Biochemist: The nanobody covers a surface of strands and loops on bacterial large ribosomal subunit protein bL27, where hydrophobic side chains lie beside charged ones.

The target sequence is: MAHKKAGGSGHNGRDSNPKYRGVKVADGQEVLPGGVIIRQCGTHFHPGEGTDIGRDYTIFAITQGVVKFQRVGKTGKRVVVLPKAN

The starting nanobody is: EVQLLESGGGEVQPGGSLRLSCAASGFTADIYLISWYRQAPGKQREWVSVIRNSGRIGYAESVKGRFTISRDNAKNTLYLQMSSLRAEDTAVYYCAKNVILAGGPPEVYWGQGTLVTVKP

The predicted pose of the binder on its target:
């Protein structure tokens, strides 16, 4: 099968953990407090400003704003919620 | 069983103050947020303020500096102190609890609402 060459962990397939894993809010989209941004099975993404993380590694918003995904170092990623500009 | 009961609504003159209460019972969660929302006639419901069980707090820009959220842990009660009220603050105010479950779907519980009327 021609595989997906998407960067790194691009969908090479038929991901095996759909109910726990996934970005639920895309970069640039708005969230309200309590909105789940990422479900994950480890700290693949880390919480930053405007977000918090639960014991199951779920990252959620704790303020209203716009989601931004940020790269941290070589392989790390962080998600923040920034105030919406007028 | 989670139950939320708002109270403290009423009529007030512009510039006045009111304190809303949200009595919460049946709490069972590792992580939850309690929020105030409001809905004016003919408008969509909008977020006002939030407090997480850890104590972190947020406010909508439209109410910053005028509204203060707080809690009384002994009474399992949250408060919204509203000051410098304006006609556009007229709305039904709802208390909502977001429960973020490990491995389960997120849950939201709503109170029945309390009416705040700021007379023109």
């Amino acid at each position: 099968m021609a595989h997906k060459k998407a960067g790194g962990s691009g969908h090479n397939g038929r991901d095996s953990n759909p109910k726990y894993r996934g970005v639920k809010v895309a970069d640039g989209q708005e969230v309200l407090p309590g909105g789940v941004i990422i479900r994950q099975c480890g700290t693949h993404f880390h919480p930053g400003e405007g977000t918090d993380i639960g014991r199951d590694y779920t990252i959620f918003a704790i303020t209203q704003g716009v989601v931004k995904f940020q790269r941290v170092g070589k392989t790390g990623k962080r998600v923040v919620v920034l105030p919406k500009a007028n | 069983e989670v139950q939320l009961l708002e109270s403290g609504g009423g009529e007030v003159q512009p510039g006045g103050s009111l304190r809303l209460s949200c009595a919460a019972s049946g709490f069972t969660a590792d992580i939850y947020l309690i929020s105030w929302y409001r809905q004016a006639p003919g408008k969509q419901r909008e977020w006002v303020s939030v407090i997480r069980n850890s104590g972190r707090i947020g406010y909508a820009e439209s109410v910053k500096g005028r509204f203060t959220i707080s809690r009384d842990n002994a009474k399992n009660t949250l408060y919204l102190q509203m000051s410098s009220l304006r006609a556009e603050d007229t709305a039904v105010y709802y208390c909502a609890k977001n429960v973020i479950l490990a491995g389960g779907p997120p849950e939201v519980y709503w109170g029945q609402g309390t009416l705040v009327t700021v007379k023109p």

With each chain numbered sequentially, how do they meet?

Structural biologist: Every structure and binding change here is computed, not measured. The binder's I31, L33 and I100 gather around target F60, while its W47 and V50 cover target P33. Binder R52 and R56 form salt bridges with target D52, binder D30 pairs with target R55, and the CDR3 backbone hydrogen-bonds to target R39.

Biochemist: Trial 1 gives the binder L33→R in CDR1, V50→A in CDR2 and G103→K in CDR3. What happens?

Structural biologist: Computed binding goes down. Binder L33 lies against target F60 and I62, and V50 against target P33, so adding charge and removing bulk may spoil a hydrophobic fit. The variant has no reliable pose, leaving its new contacts unknown.

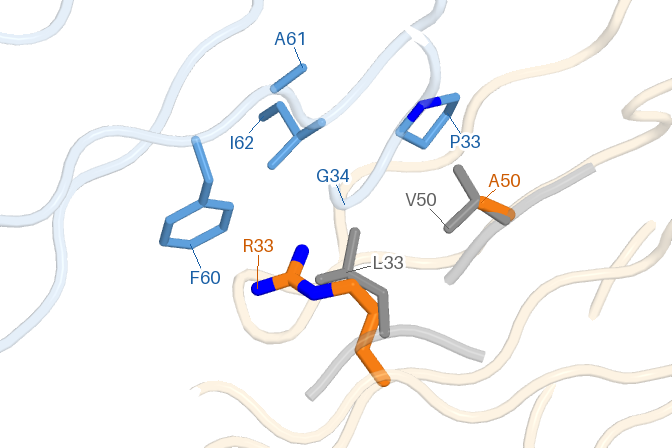
Binder L33→R and V50→A, overlaid on the earlier pose near target P33, F60 and I62, with old side chains gray, new ones orange and target residues blue. Only one of the repeated predictions is pictured each time, with dashes for its possible hydrogen bonds; only those that persist from model to model count as bonds in the text.

Biochemist: What about trial 2, with D30→N in CDR1 and I100→V, A102→N and P106→Y in CDR3?

Structural biologist: It sends computed binding down, with no dependable placement. Asparagine lacks the charge that pairs with target R55, and valine offers target F60 less surface, but neither can be singled out.

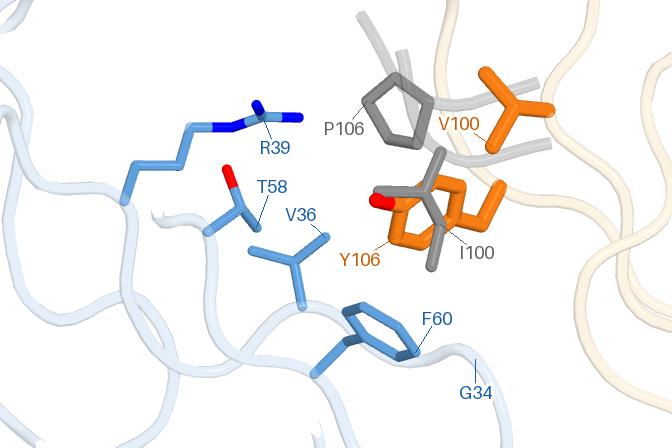
Binder P106→Y and I100→V near target V36, R39 and F60.

Biochemist: Trial 3 makes one mutation per CDR: I31→K, R52→K and G104→I.

Structural biologist: Computed binding goes down, and the pose is uncertain. Lysine at binder position 52 keeps a charge suited to target D52. At position 31, it brings charge to where isoleucine rests on target G54 and F60, plausibly a poorer match.

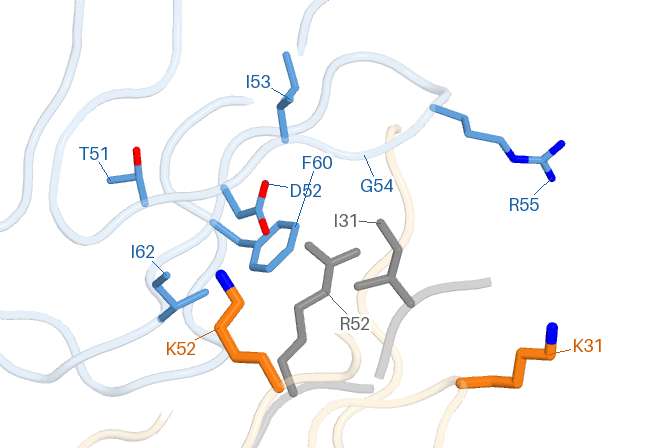
Binder R52→K and I31→K, overlaid on the earlier pose near target D52, G54 and F60.

Biochemist: And D30→G, L33→I, R52→K and P106→I in trial 4?

Structural biologist: Again computed binding goes down. Isoleucine is as hydrophobic as leucine but branches nearer the backbone, which might alter the fit against target F60 and I62. Without a trustworthy pose, the cause stays open.

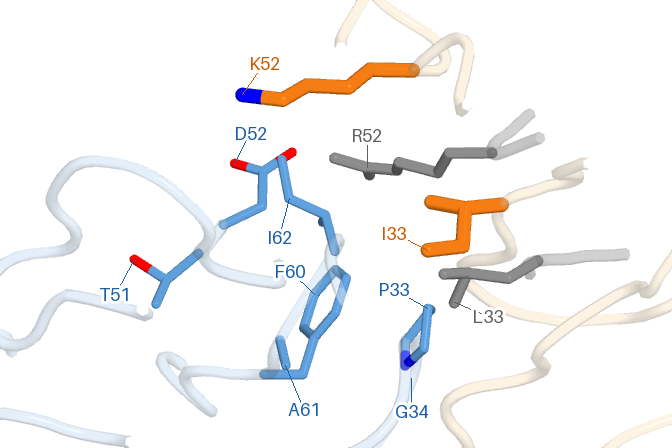
Binder L33→I and R52→K near target D52, F60 and I62.

Biochemist: Trial 5 combines I31→F, R56→H, I100→Y and L101→S.

Structural biologist: Together they bring computed binding down and leave the placement unresolved. Both original isoleucines touch target F60, so two aromatic rings may crowd it. Histidine, shorter and mostly neutral, is also unlikely to keep the CDR2 arginine's salt bridge to target D52.

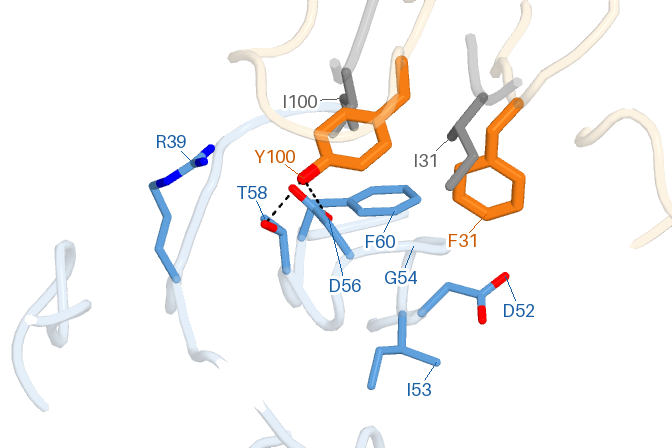
Binder I100→Y and I31→F near target G54, T58 and F60.

Biochemist: How does trial 6 fare with L33→R, I100→M and G103→R?

Structural biologist: Computed binding goes down, and no clear pose emerges. Two binder residues touching target F60 change, one becoming charged and the other more flexible, which could loosen the cluster. Binder G103 has no stable contact to lose.

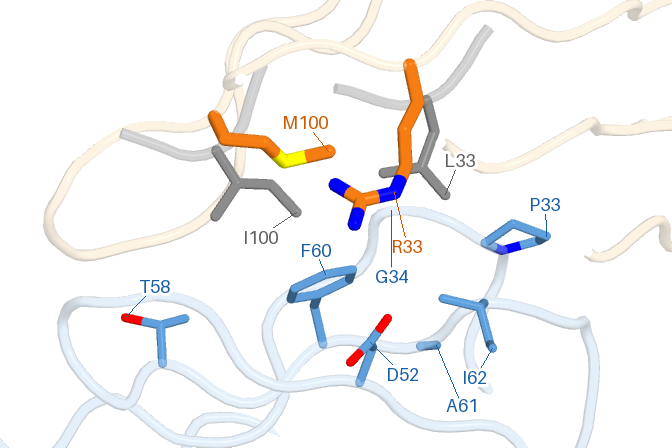
Binder L33→R and I100→M, overlaid on the earlier pose near target F60 and I62.

Biochemist: Trial 7 has L33→H, G103→S and G104→L.

Structural biologist: Here computed binding goes down. A polar ring may suit target F60 and I62 less well than leucine does. The placement is too uncertain to tell whether binder position 104 keeps its backbone bond to target R39.

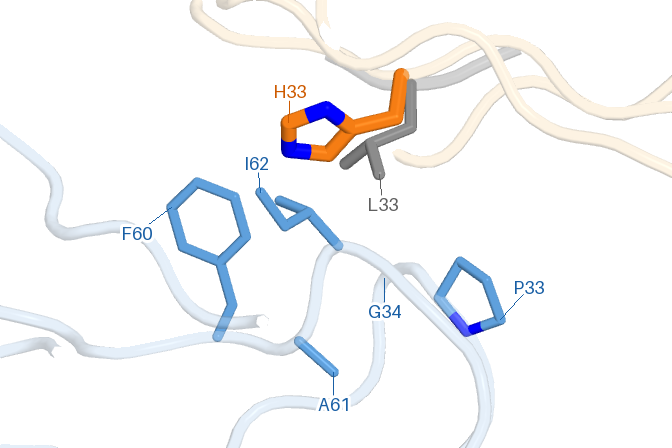
Binder L33→H, overlaid on the earlier pose near target P33, F60 and I62.

Biochemist: What comes of D30→E, L33→F, R56→V and L101→W in trial 8?

Structural biologist: Computed binding probably goes down, so the starting design remains the incumbent. Glutamate preserves the charge facing target R55, but valine cannot form a salt bridge with target D52, and phenylalanine may be too bulky beside target F60. There is no firm pose to check this against.

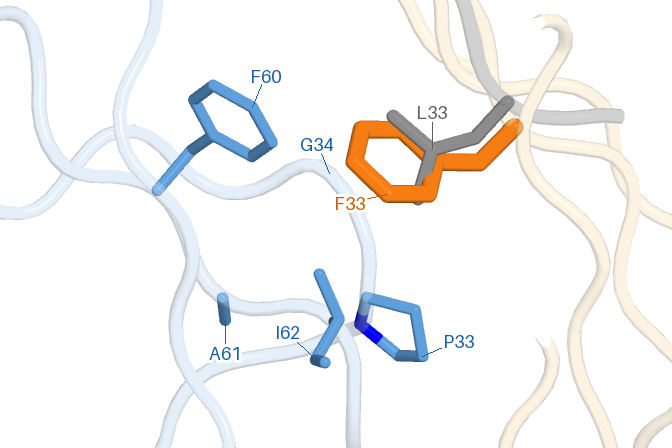
Binder L33→F near target P33, F60 and I62.

Biochemist: Trial 9 has G58→S in CDR2, with A102→P and G103→D in CDR3.

Structural biologist: Computed binding goes up sharply, and this becomes the incumbent. Where glycine has no stable contact, binder S58 hydrogen-bonds to the backbone of target I62 and touches target T63. Binder P102 settles against target D56, which alanine only grazes, and may stiffen the loop. Binder D103 has no lasting partner in this model. Elsewhere, binder R52 gains contact with target I62, and binder I100 with target V36. The serine bond is an attractive explanation, but the gain belongs to the set.

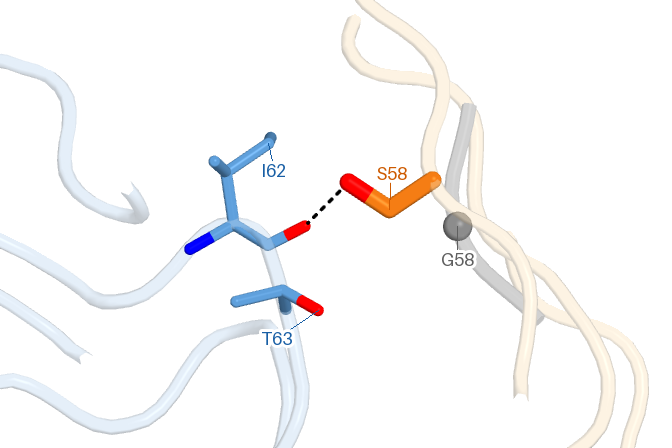
Binder G58→S near target I62 and T63.

Biochemist: From that incumbent, trial 10 makes L33→Y, R52→K, S58→I and L101→I.

Structural biologist: Computed binding goes down steeply, with no credible pose. Isoleucine lacks the hydroxyl that serine offers the backbone of target I62. Tyrosine may also overfill the space where binder L33 meets target P33, G34, F60 and I62.

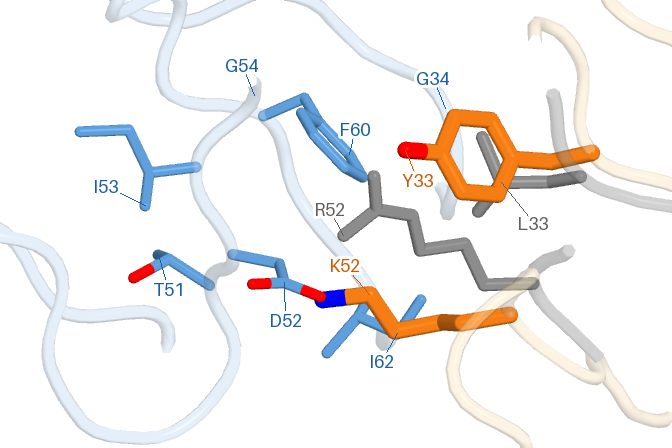
Binder L33→Y and R52→K, overlaid on the earlier pose near target D52, F60 and I62.

Biochemist: Trial 11 introduces three threonines: A29→T, I31→T and R52→T.

Structural biologist: They take computed binding down. Binder T29, like the alanine, has no stable contact, and T31 loses isoleucine's hold on target G54 and F60. Binder T52 still touches target I62 but trades the salt bridge with target D52 for a hydrogen bond. New hydrogen bonds join binder S54 to target D52 and binder N98 to the backbone of target P33. These apparently fail to offset the losses, which include binder D30's salt bridge, V50's packing and S58's hydrogen bond.

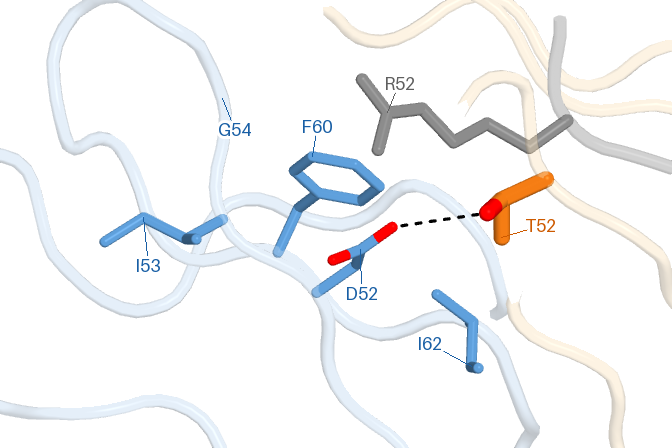
Binder R52→T near target D52, F60 and I62.

Biochemist: And trial 12, with D30→T, L33→W, R56→K and I100→T?

Structural biologist: Computed binding goes down a long way, and the new contacts are unresolved. Tryptophan may be too large for leucine's place, while threonine offers less hydrophobic surface to target G34, V36 and F60. Lysine might not reproduce the way binder R56 engages both target D52 and the backbone of target T51.

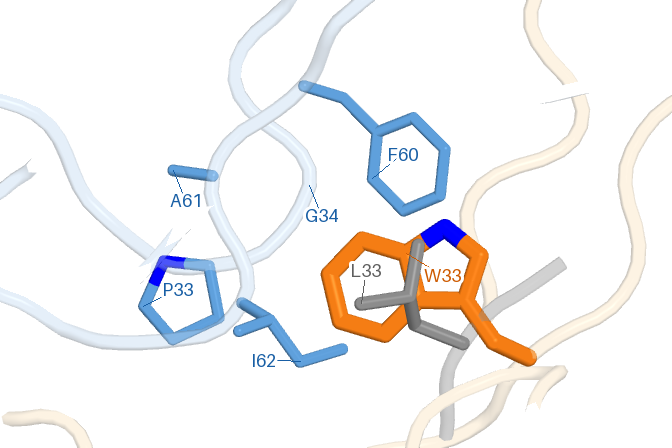
Binder L33→W, overlaid on the earlier pose near target P33, G34, F60 and I62.

Biochemist: Trial 13 brings I31→E, L33→Y, R56→N and L101→Q.

Structural biologist: That drives computed binding far down, without a settled pose. Charge and bulk arrive beside target F60 just as target D52 loses a positive partner, so both packing and charge pairing may suffer.

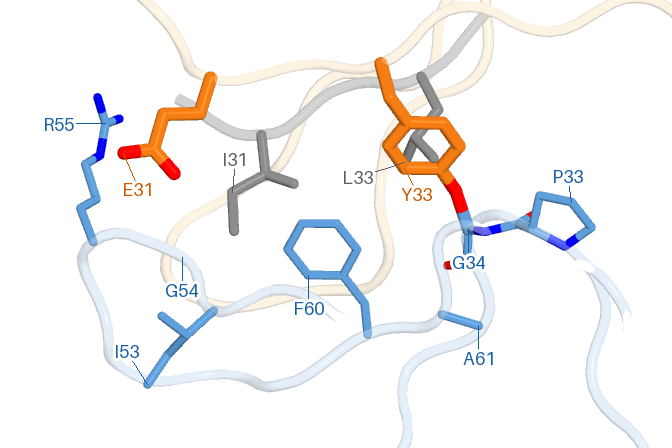
Binder L33→Y and I31→E near target P33, G54 and F60.

Biochemist: What do V50→L, R52→Y, G104→P and P106→R do in trial 14?

Structural biologist: Computed binding goes down heavily. Leucine adds bulk at target P33, tyrosine removes a charge facing target D52, and arginine replaces a proline resting on hydrophobic target V36. The new proline might distort the backbone that meets target R39, though the pose is too doubtful to say.

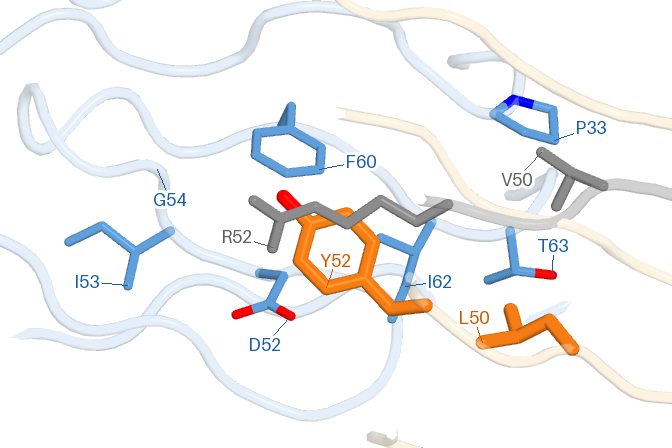
Binder R52→Y and V50→L near target P33, D52 and I62.

Biochemist: Trial 15 uses I31→W, L33→V and R52→M.

Structural biologist: Computed binding goes down markedly, with no convincing placement. All three replacements are hydrophobic, but they reshape the surface facing target F60 and remove a salt bridge to target D52. Hydrophobicity alone seems insufficient.

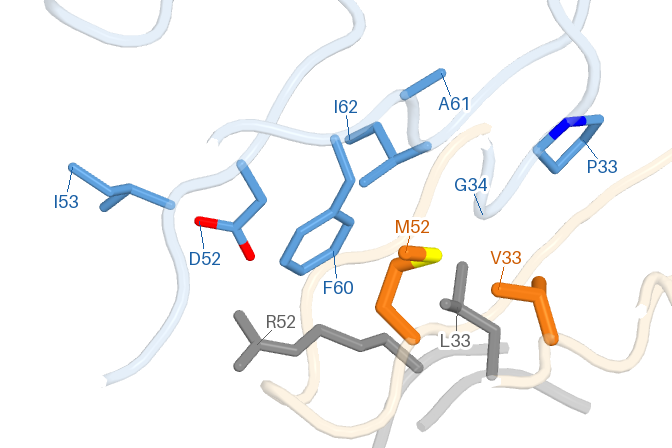
Binder R52→M and L33→V near target D52, F60 and I62.

Biochemist: How about D30→Y, R52→E and P102→D in trial 16?

Structural biologist: They push computed binding far down. Binder E52 would face target D52, and binder D102 would face target D56. Repulsion between these acids is a reasonable inference, although the variant cannot be placed reliably.

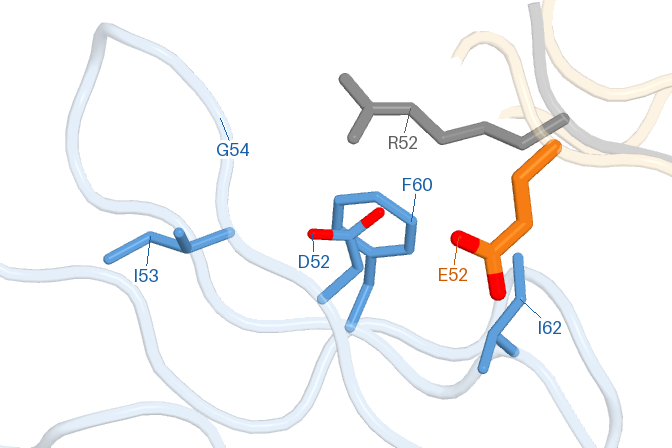
Binder R52→E, overlaid on the earlier pose near target D52, F60 and I62.

Biochemist: Trial 17 combines R52→T and S54→K in CDR2 with N98→I in CDR3.

Structural biologist: Computed binding goes up, and all three mutations join the incumbent. Binder T52 keeps contact with target I62 but gives up the salt bridge to target D52. Binder K54 now supplies one, where serine only brushes that residue, and also hydrogen-bonds to the backbone of target I53. Binder I98 touches target G34, as asparagine does, and binder P102 gains a backbone bond to target R39. Since R52→T also appears in trial 11, its value seems to depend on context: here the charge is replaced and binder I31 remains.

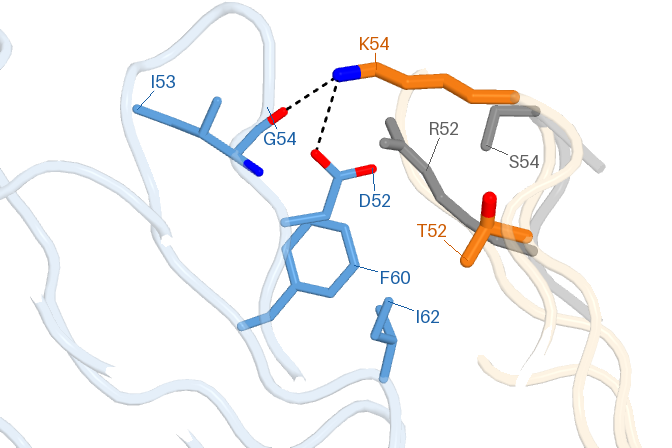
Binder R52→T and S54→K near target D52, I53 and I62.

Biochemist: Trial 18 makes D30→G, L101→P, G104→L and V108→T.

Structural biologist: With these, computed binding goes up, giving a new incumbent. Binder G30 loses the salt bridge to target R55, binder P101 and L104 keep the backbone bonds to target R39, and binder position 108 has no stable contact before or after. The contacts do not explain the gain.

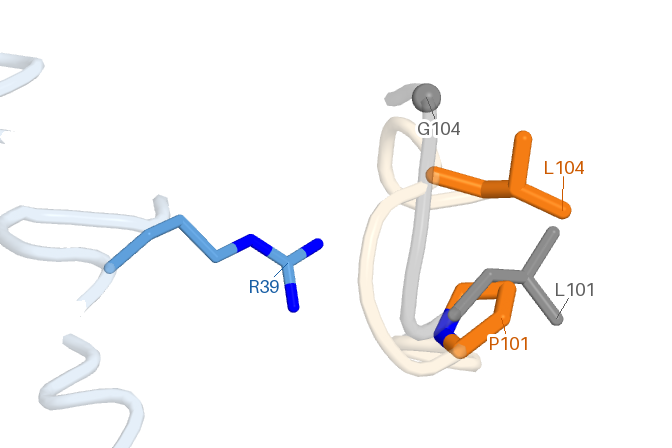
Binder G104→L and L101→P near target R39.

Biochemist: Which design is best overall?

Structural biologist: The one carrying the mutations of trials 9, 17 and 18. Its computed binding is far above the start's, and its interface, which includes a salt bridge from binder D103 to target R21, is predicted with moderate confidence.

Its sequence is: EVQLLESGGGEVQPGGSLRLSCAASGFTAGIYLISWYRQAPGKQREWVSVITNKGRISYAESVKGRFTISRDNAKNTLYLQMSSLRAEDTAVYYCAKIVIPPDLPPETYWGQGTLVTVKP

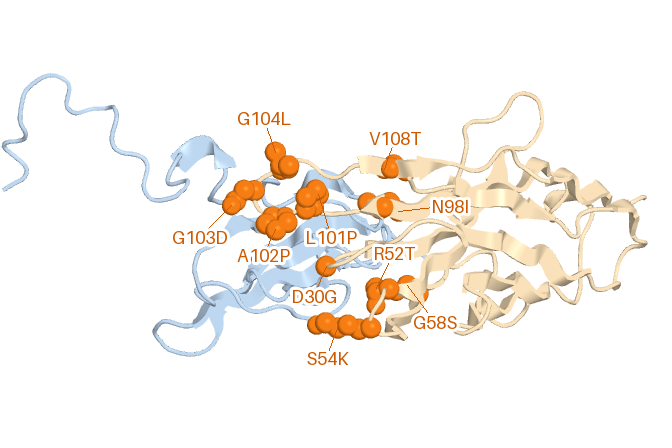
The final complex, with the target pale blue, the binder pale orange and side chains that differ from the start as orange spheres.

Biochemist: So what does this target want from a binder?

Structural biologist: The predictions favor medium-sized aliphatic side chains around target F60, namely binder I31, L33 and I100, with binder W47 and V50 covering target P33. They favor positive partners for target D52, here binder K54 and R56, and a small hydrogen-bond donor, binder S58, for the backbone of target I62. Target R39 is met by the backbone at binder positions 101 and 104, where side chains can vary, and the salt bridge to target R55 appears dispensable.

They disfavor charged or aromatic replacements in the hydrophobic cluster, acids facing target D52 or D56, and removing a positive partner of target D52 without supplying another. Because every trial changes several residues, these preferences are inferred from combinations.